Interviewer: The target is the NlpC/P60 domain-containing protein from Priestia koreensis, possibly just one domain of it: MSTETLKNLGSPVPVSDMQPGDLVFFDTYKKDGHVGIYAGNGKFLECQGKTGVYIADMSKGYFQRKFNGRVRRI

The starting antibody Fv is: VH: EVQLQQSGPELVKPGASVKMSCKASGYTFTDDHMHWVKQKPGQGLEWIGYILDDDGIIKYNEKFKGKATLTSDKSSSTAYMELSSLTSEDSAVYYCARSWIMDYWGQGTLVTVSA VL: DIVMTQSPATLSVTPGDRVSLSCRASQSIGDAAHWYRQKSHESPRLLIKYVDELESGIPSRFSGSGSGSDFTLSINSVEPEDVGVYYCQNHQNGRFTFGSGTKLEIK

Co-folded model of the target and the binder:
Amino acid sequence: MSTETLKNLGSPVPVSDMQPGDLVFFDTYKKDGHVGIYAGNGKFLECQGKTGVYIADMSKGYFQRKFNGRVRRI
Amino acid sequence: EVQLQQSGPELVKPGASVKMSCKASGYTFTDDHMHWVKQKPGQGLEWIGYILDDDGIIKYNEKFKGKATLTSDKSSSTAYMELSSLTSEDSAVYYCARSWIMDYWGQGTLVTVSA
Amino acid sequence: DIVMTQSPATLSVTPGDRVSLSCRASQSIGDAAHWYRQKSHESPRLLIKYVDELESGIPSRFSGSGSGSDFTLSINSVEPEDVGVYYCQNHQNGRFTFGSGTKLEIK
């Protein structure tokens, strides 16, 4: 899946203005290698392979450490 | 390796403006945030703001809105900060620091505002 | 803004001492705490990112711990080169704040 296409969608948003529905980007296996949909209160929606959509936490732990500050509003 | 080379020291008069530069190498300039940080002599660190060239996003610490202006030039991989209406309170060393968490810092630019 | 409170302000030690520097955030910041050292007349240098991740090239005598709002930088055997001011920093909500610093001195 090409996160390069996703990182150019919509309009850029500073982290301080992040709102539910915004795309949030993470440096996993590569720069901007993982993307999710912010759901508010430090949570975001992600897909894990073909098993479905999950709620993950970006306010601490693994995804906080991988979050790279890029936010896009569709 | 990542390097941030900042412009040299500035001696300026009150009321003037100064523009300093931070030239980046060793990484993809457009993909990472560039922060600016102020340190008055003998004092701590104060975040001014950041620019993300790829997205065109600039975020300022509210304290520095109207004082600092951040710009960048992707063709030269250089970030700039301009300080306006200088006073003695602006005398400080100014650092650039790259990436979201400020993992690499420039050597600093000393600005001295003297009557 | 989240206030980062560092203590002590100054720590005078003998080479070989084990030391701990404290940083407390005014609210929970998860793991978004980082530690920098600034030697005299130098720029700050990242030592530890995200509480406990030692940056490449930093000696293993440095370590970090904590979570939420209470964080500690430890040096298990201080060396003369460790003299400097240590800052903690957070970036919660896309705003970046530094603690006031802890100055580490050799007696």

Where do they meet?

Designer: All structures and outcomes here come from a prediction model and may not reflect real binding. H: and L: mark the heavy and light chains, numbered sequentially; unprefixed residues are the target's.

The site is mostly loops, with several basic residues. CDR-H1 meets K7 and K31, CDR-H2 spans P12 to S16 plus R70 and R72, and H:W100 rests against V15, N68 and G69. The light chain gathers around helical Q64 and R65. Each step is compared with the parent, the best design so far.

Interviewer: Are H:H33S and L:N93F together predicted to improve on the start?

Designer: No, they are a step backward. Serine gives up the histidine's contact with G69, while phenylalanine in CDR-L3 only grazes V15 and S16, as asparagine does. The lost packing may be the cost.

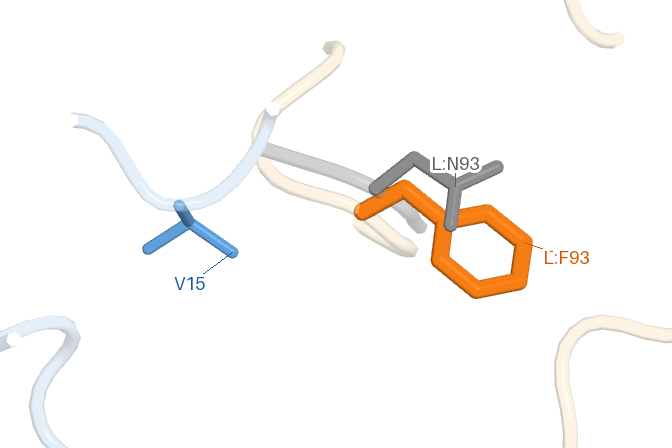
L:N93F beside V15, with the old side chain gray, the new one orange and target residues blue. Each close-up shows one of several predicted models, with close polar atoms joined by dashes; the discussion ignores those that don't recur across predictions.

Interviewer: Would H:D32Y with L:D31E and L:V51A bind less well?

Designer: No, it is predicted to bind better and becomes the parent. H:Y32 trades a salt bridge to K31 for packing, plausibly along the lysine's hydrocarbon stem. L:E31 keeps its hydrogen bonds to G61 and Q64 and touches R65, but without the salt bridge. L:A51 loses a faint R65 contact, and L:Y50 now leans on Q64. Added packing may outweigh the lost bridges, though no substitution is isolated.

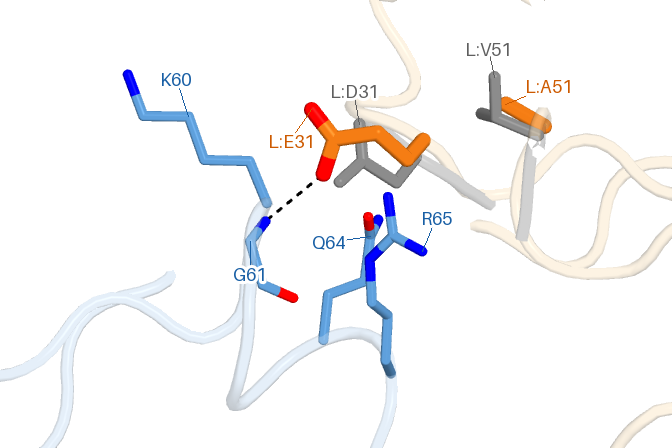
L:D31E and L:V51A with K60, G61, Q64 and R65.

Interviewer: Describe the change in predicted affinity from H:D55E.

Designer: It falls. Aspartate lies against P12 and bridges R70 and R72; glutamate holds none of these contacts. H:D31 also ends up near the target's like-charged D32. With the charge unchanged, the extra methylene seems to spoil the fit.

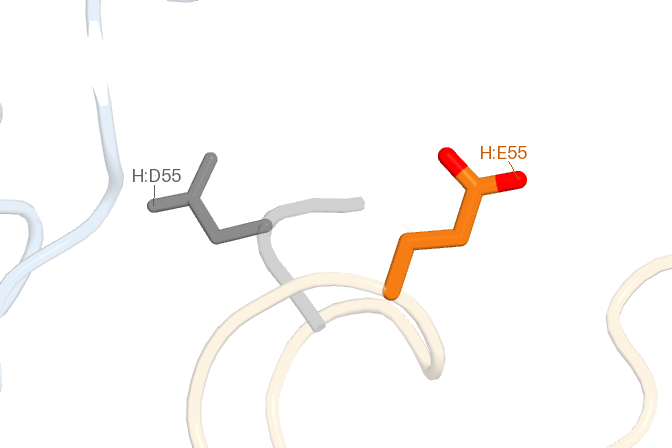
H:D55E, with the old binder laid onto the new pose.

Interviewer: Do L:I29L and L:E53W gain affinity?

Designer: No, predicted affinity drops sharply. L:L29 keeps the backbone hydrogen bond to Q64. Tryptophan lies against R65 but cannot replace the glutamate's salt bridge, and L:Y50 loses its backbone hydrogen bond there. That points tentatively to L:E53W.

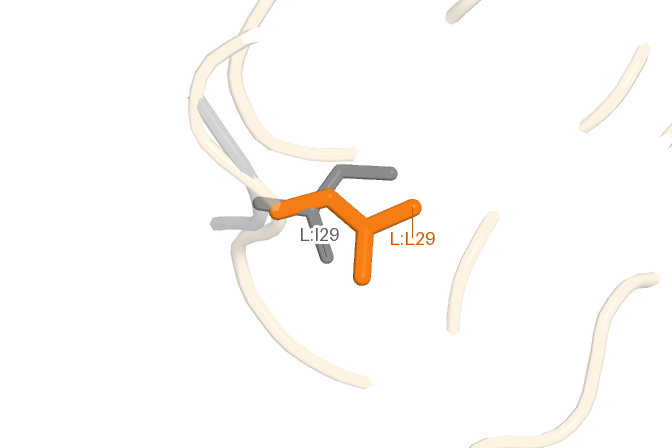
Close-up of L:I29L.

Interviewer: Up, down or flat after H:D53P and H:S99N?

Designer: Up, in the prediction, giving a new parent. Neither position steadily touches the target before or after, so contacts don't explain it. Proline might stiffen CDR-H2, but the CDR-H3 asparagine could equally matter.

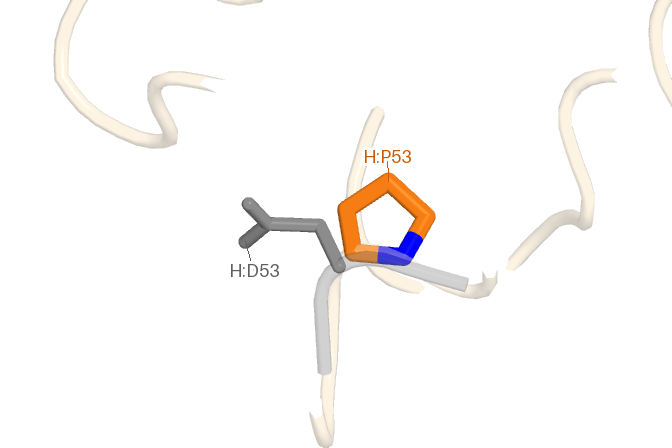
Close-up of H:D53P.

Interviewer: Is H:I58T a predicted improvement?

Designer: No, it is roughly equal, so the parent stays. Threonine brushes P14, where isoleucine has no steady contact, and H:D55 loses its bridge to R70 with little apparent effect.

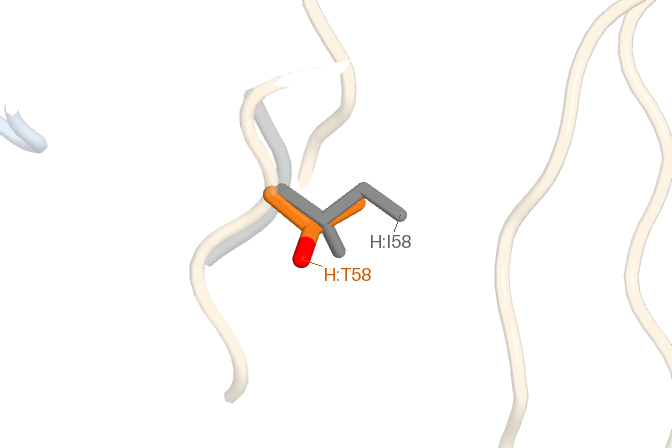
Close-up of H:I58T.

Interviewer: Would H:L52I with H:D54P weaken binding?

Designer: Yes, greatly, in the model. A faint R70 contact at H:52 disappears, along with the R70 bridges from both H:D54 and H:D55. H:V13 is not involved, but the target's V13 and P14 lose packing from H:I57 and H:K59 respectively, and H:D31 nears D32. H:H33 gains a hydrogen bond to the G69 backbone, yet CDR-H2 as a whole seems dislodged.

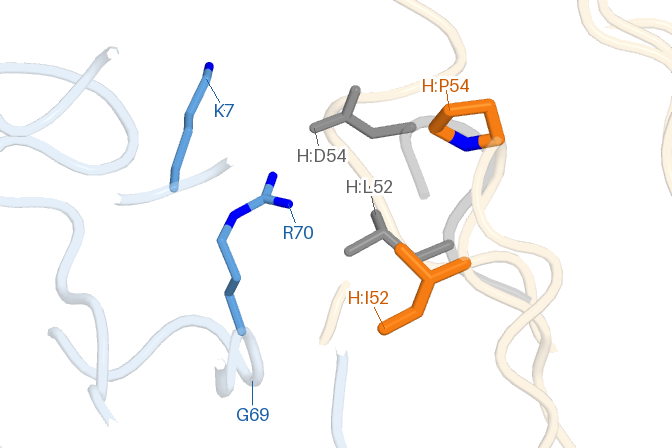
H:D54P and H:L52I with K7, G69 and R70.

Interviewer: What happens to predicted affinity with H:I57N, L:Q92S and L:G94I?

Designer: It falls steeply. H:N57 still covers P12 to P14 and hydrogen-bonds to the V13 backbone, H:Y50 bonds to the V15 backbone, and L:I94 reaches S16. But the shorter L:S92 loses glutamine's hydrogen bond to Q64, and L:Y50 slips off Q64 too. A looser hold there, or a polar group on a nonpolar patch, could be responsible.

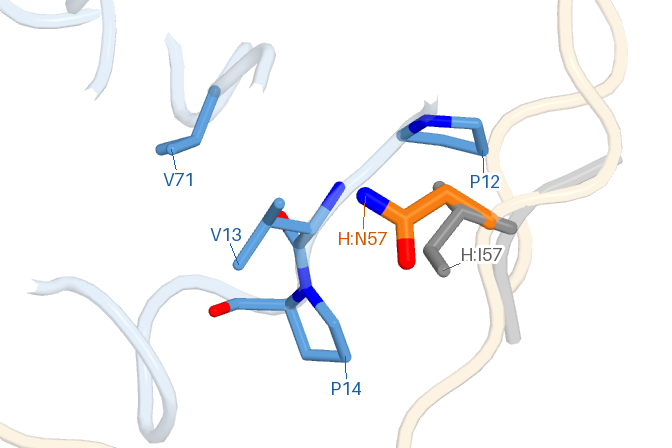
H:I57N with P12, V13, P14 and V71.

Interviewer: Do H:Y50E, H:D54G and L:G30E increase affinity?

Designer: No, they are expected to reduce it. H:E50 loses tyrosine's light touch on P14 and V15, and glycine removes the H:54 bridge to R70. L:E30 settles against K60, but neighbouring L:E31 loses its G61 hydrogen bond and R65 packing. Adding acids near a basic site seems insufficient.

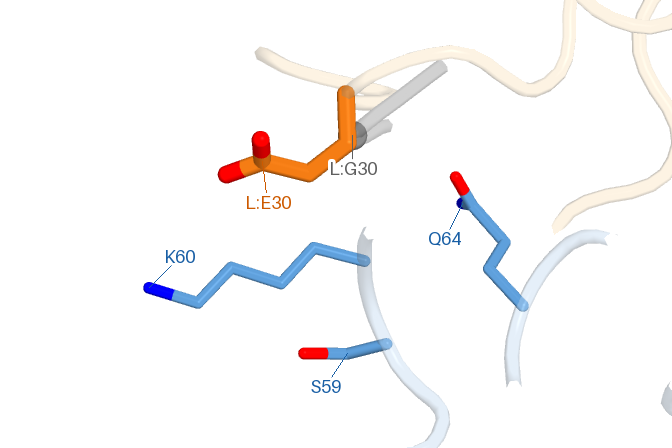
L:G30E with S59, K60 and Q64.

Interviewer: Which way does binding go after H:I57V?

Designer: Up, by prediction, and this becomes the parent. Valine covers P12, V13 and P14 as isoleucine does, while H:Y50 gains a hydrogen bond to the V15 backbone and H:K59 presses against S16. One less carbon may let the loop sit closer.

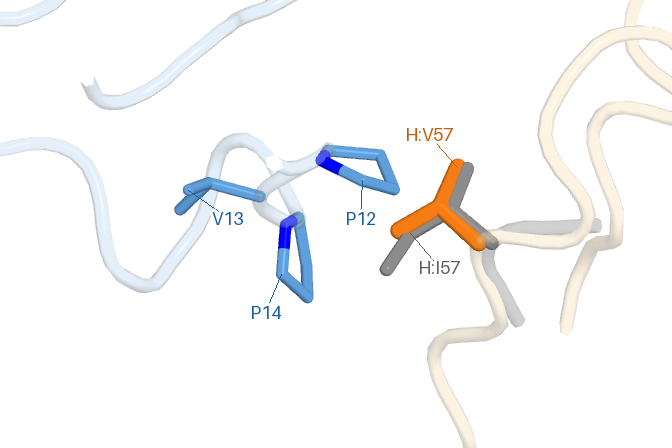
H:I57V with P12, V13 and P14.

Interviewer: Is H:D31Q predicted to beat that parent?

Designer: No, it is about level and isn't kept. Both residues lie against K31 and hydrogen-bond to it through their backbone, which probably makes the charge dispensable.

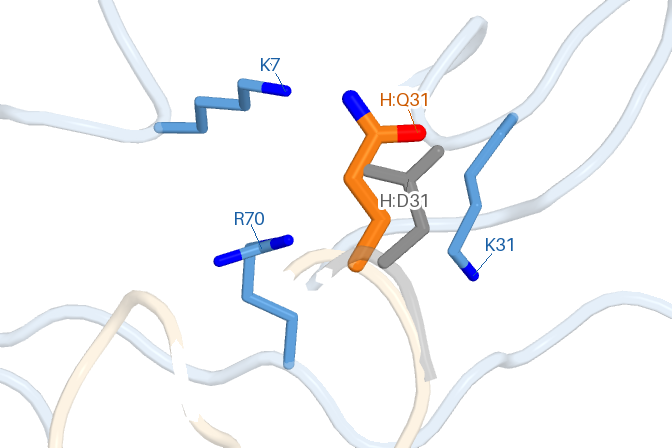
H:D31Q with K7, K31 and R70.

Interviewer: Would L:E31R, L:Y50R and L:D52E bind less well?

Designer: Yes, the prediction is far worse, and the model cannot place the antibody reliably. In the parent all three positions touch R65, with L:D52 forming a salt bridge. Two new arginines beside R65 would plausibly repel it.

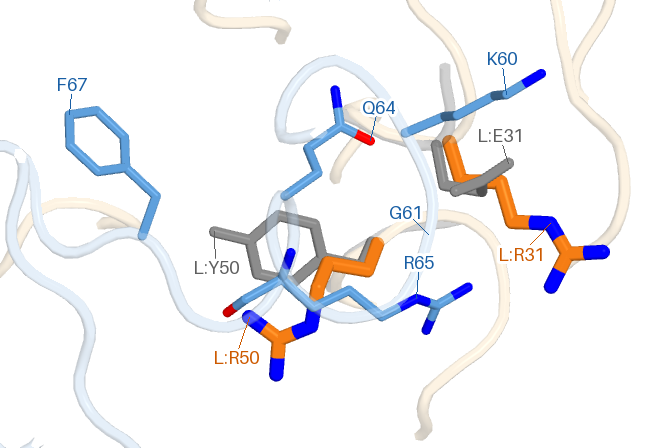
L:E31R and L:Y50R laid onto the earlier pose, with K60, G61, Q64, R65 and F67.

Interviewer: How does predicted affinity respond to H:H33Y, L:I29T and L:D52N?

Designer: It falls. H:Y33 keeps the G69 packing and adds a hydrogen bond to its backbone, and L:T29 keeps the Q64 bond. Neutral L:N52 reduces the R65 salt bridge to a hydrogen bond. L:Y50 gains a bond to Q64, but L:Q92 loses one, L:E31 leaves R65, and H:Y50 loses its V15 bond. The missing charge is one possible cause.

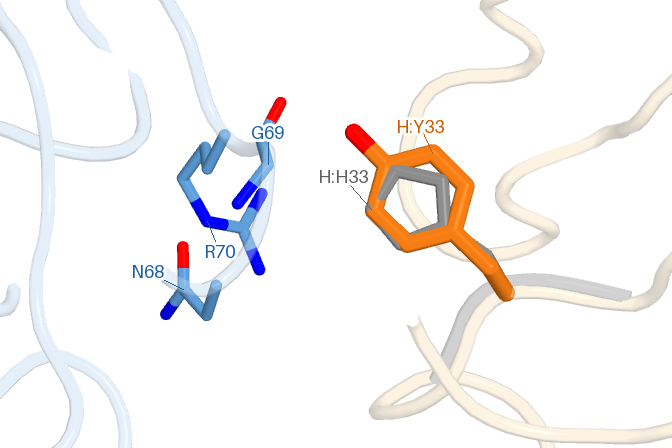
H:H33Y with N68, G69 and R70.

Interviewer: Are H:D54T and H:D55Y gain-of-affinity substitutions?

Designer: No, predicted affinity drops heavily, leaving no dependable pose. They remove both carboxylates facing R70, one of which also holds R72, and neutral side chains cannot replace those salt bridges.

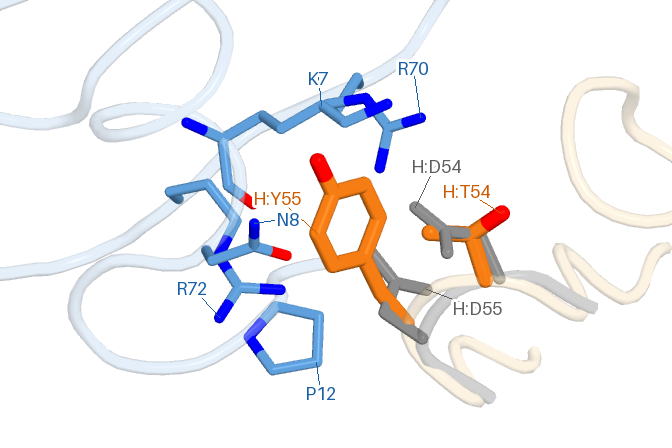
H:D55Y and H:D54T laid onto the earlier pose, with K7, N8, P12, R70 and R72.

Interviewer: Up, down or flat with H:D55R and L:A32F?

Designer: Far down in the model, again with an uncertain placement. Arginine would face R70 and R72 with like charge, and phenylalanine might crowd Q64, which L:A32 bonds through its backbone. Either could be enough.

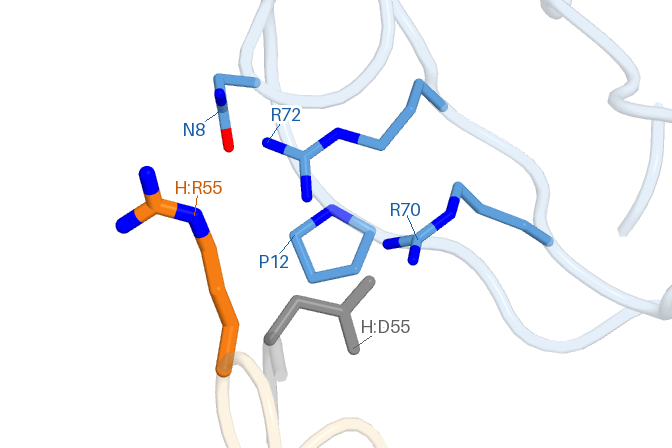
H:D55R laid onto the earlier pose, with N8, P12, R70 and R72.

Interviewer: Is L:R95K a predicted improvement?

Designer: No, it is roughly equal and isn't adopted. Both basic side chains only skim S16, so little changes.

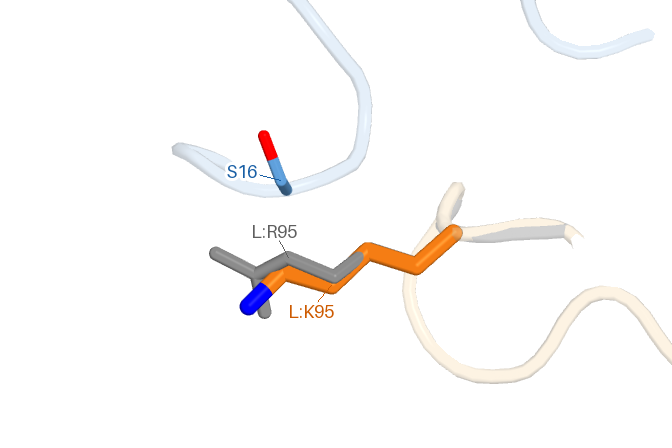
L:R95K with S16.

Interviewer: Which design is best overall?

Designer: The one carrying H:D32Y, H:D53P, H:I57V, H:S99N, L:D31E and L:V51A. It has a confidently modelled interface and is predicted to bind far better than the start.

Its sequence is: VH: EVQLQQSGPELVKPGASVKMSCKASGYTFTDYHMHWVKQKPGQGLEWIGYILPDDGVIKYNEKFKGKATLTSDKSSSTAYMELSSLTSEDSAVYYCARNWIMDYWGQGTLVTVSA VL: DIVMTQSPATLSVTPGDRVSLSCRASQSIGEAAHWYRQKSHESPRLLIKYADELESGIPSRFSGSGSGSDFTLSINSVEPEDVGVYYCQNHQNGRFTFGSGTKLEIK

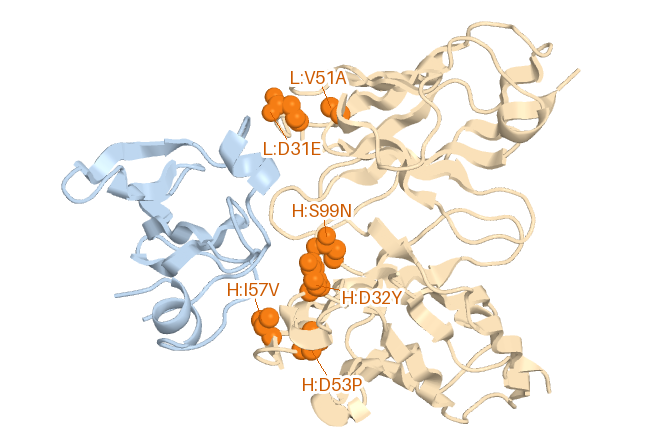
The final complex, target pale blue and binder pale orange, with side chains that differ from the start as orange spheres.

Interviewer: What does this target want from a binder?

Designer: The predictions favor well-placed acids facing its arginines: H:D54 and H:D55 for R70 and R72, and L:D52 and L:E53 for R65. At H:55, even glutamate fares worse than aspartate.

They also favor compact, nonpolar valine at H:57 over P12 to P14. The best design keeps H:Y32 against K31, H:H33 and H:W100 around G69, and H:Y50 and H:K59 bonded to V15 and S16. Q64 is held by L:Q92, L:Y50 and the CDR-L1 backbone. H:31, H:58 and L:95 tolerate the substitutions tried.

Avoid removing the arginine-facing acids or putting positive charge in their neighbourhood, although most of that evidence comes from combined substitutions. A new contact may not pay if established ones are lost with it.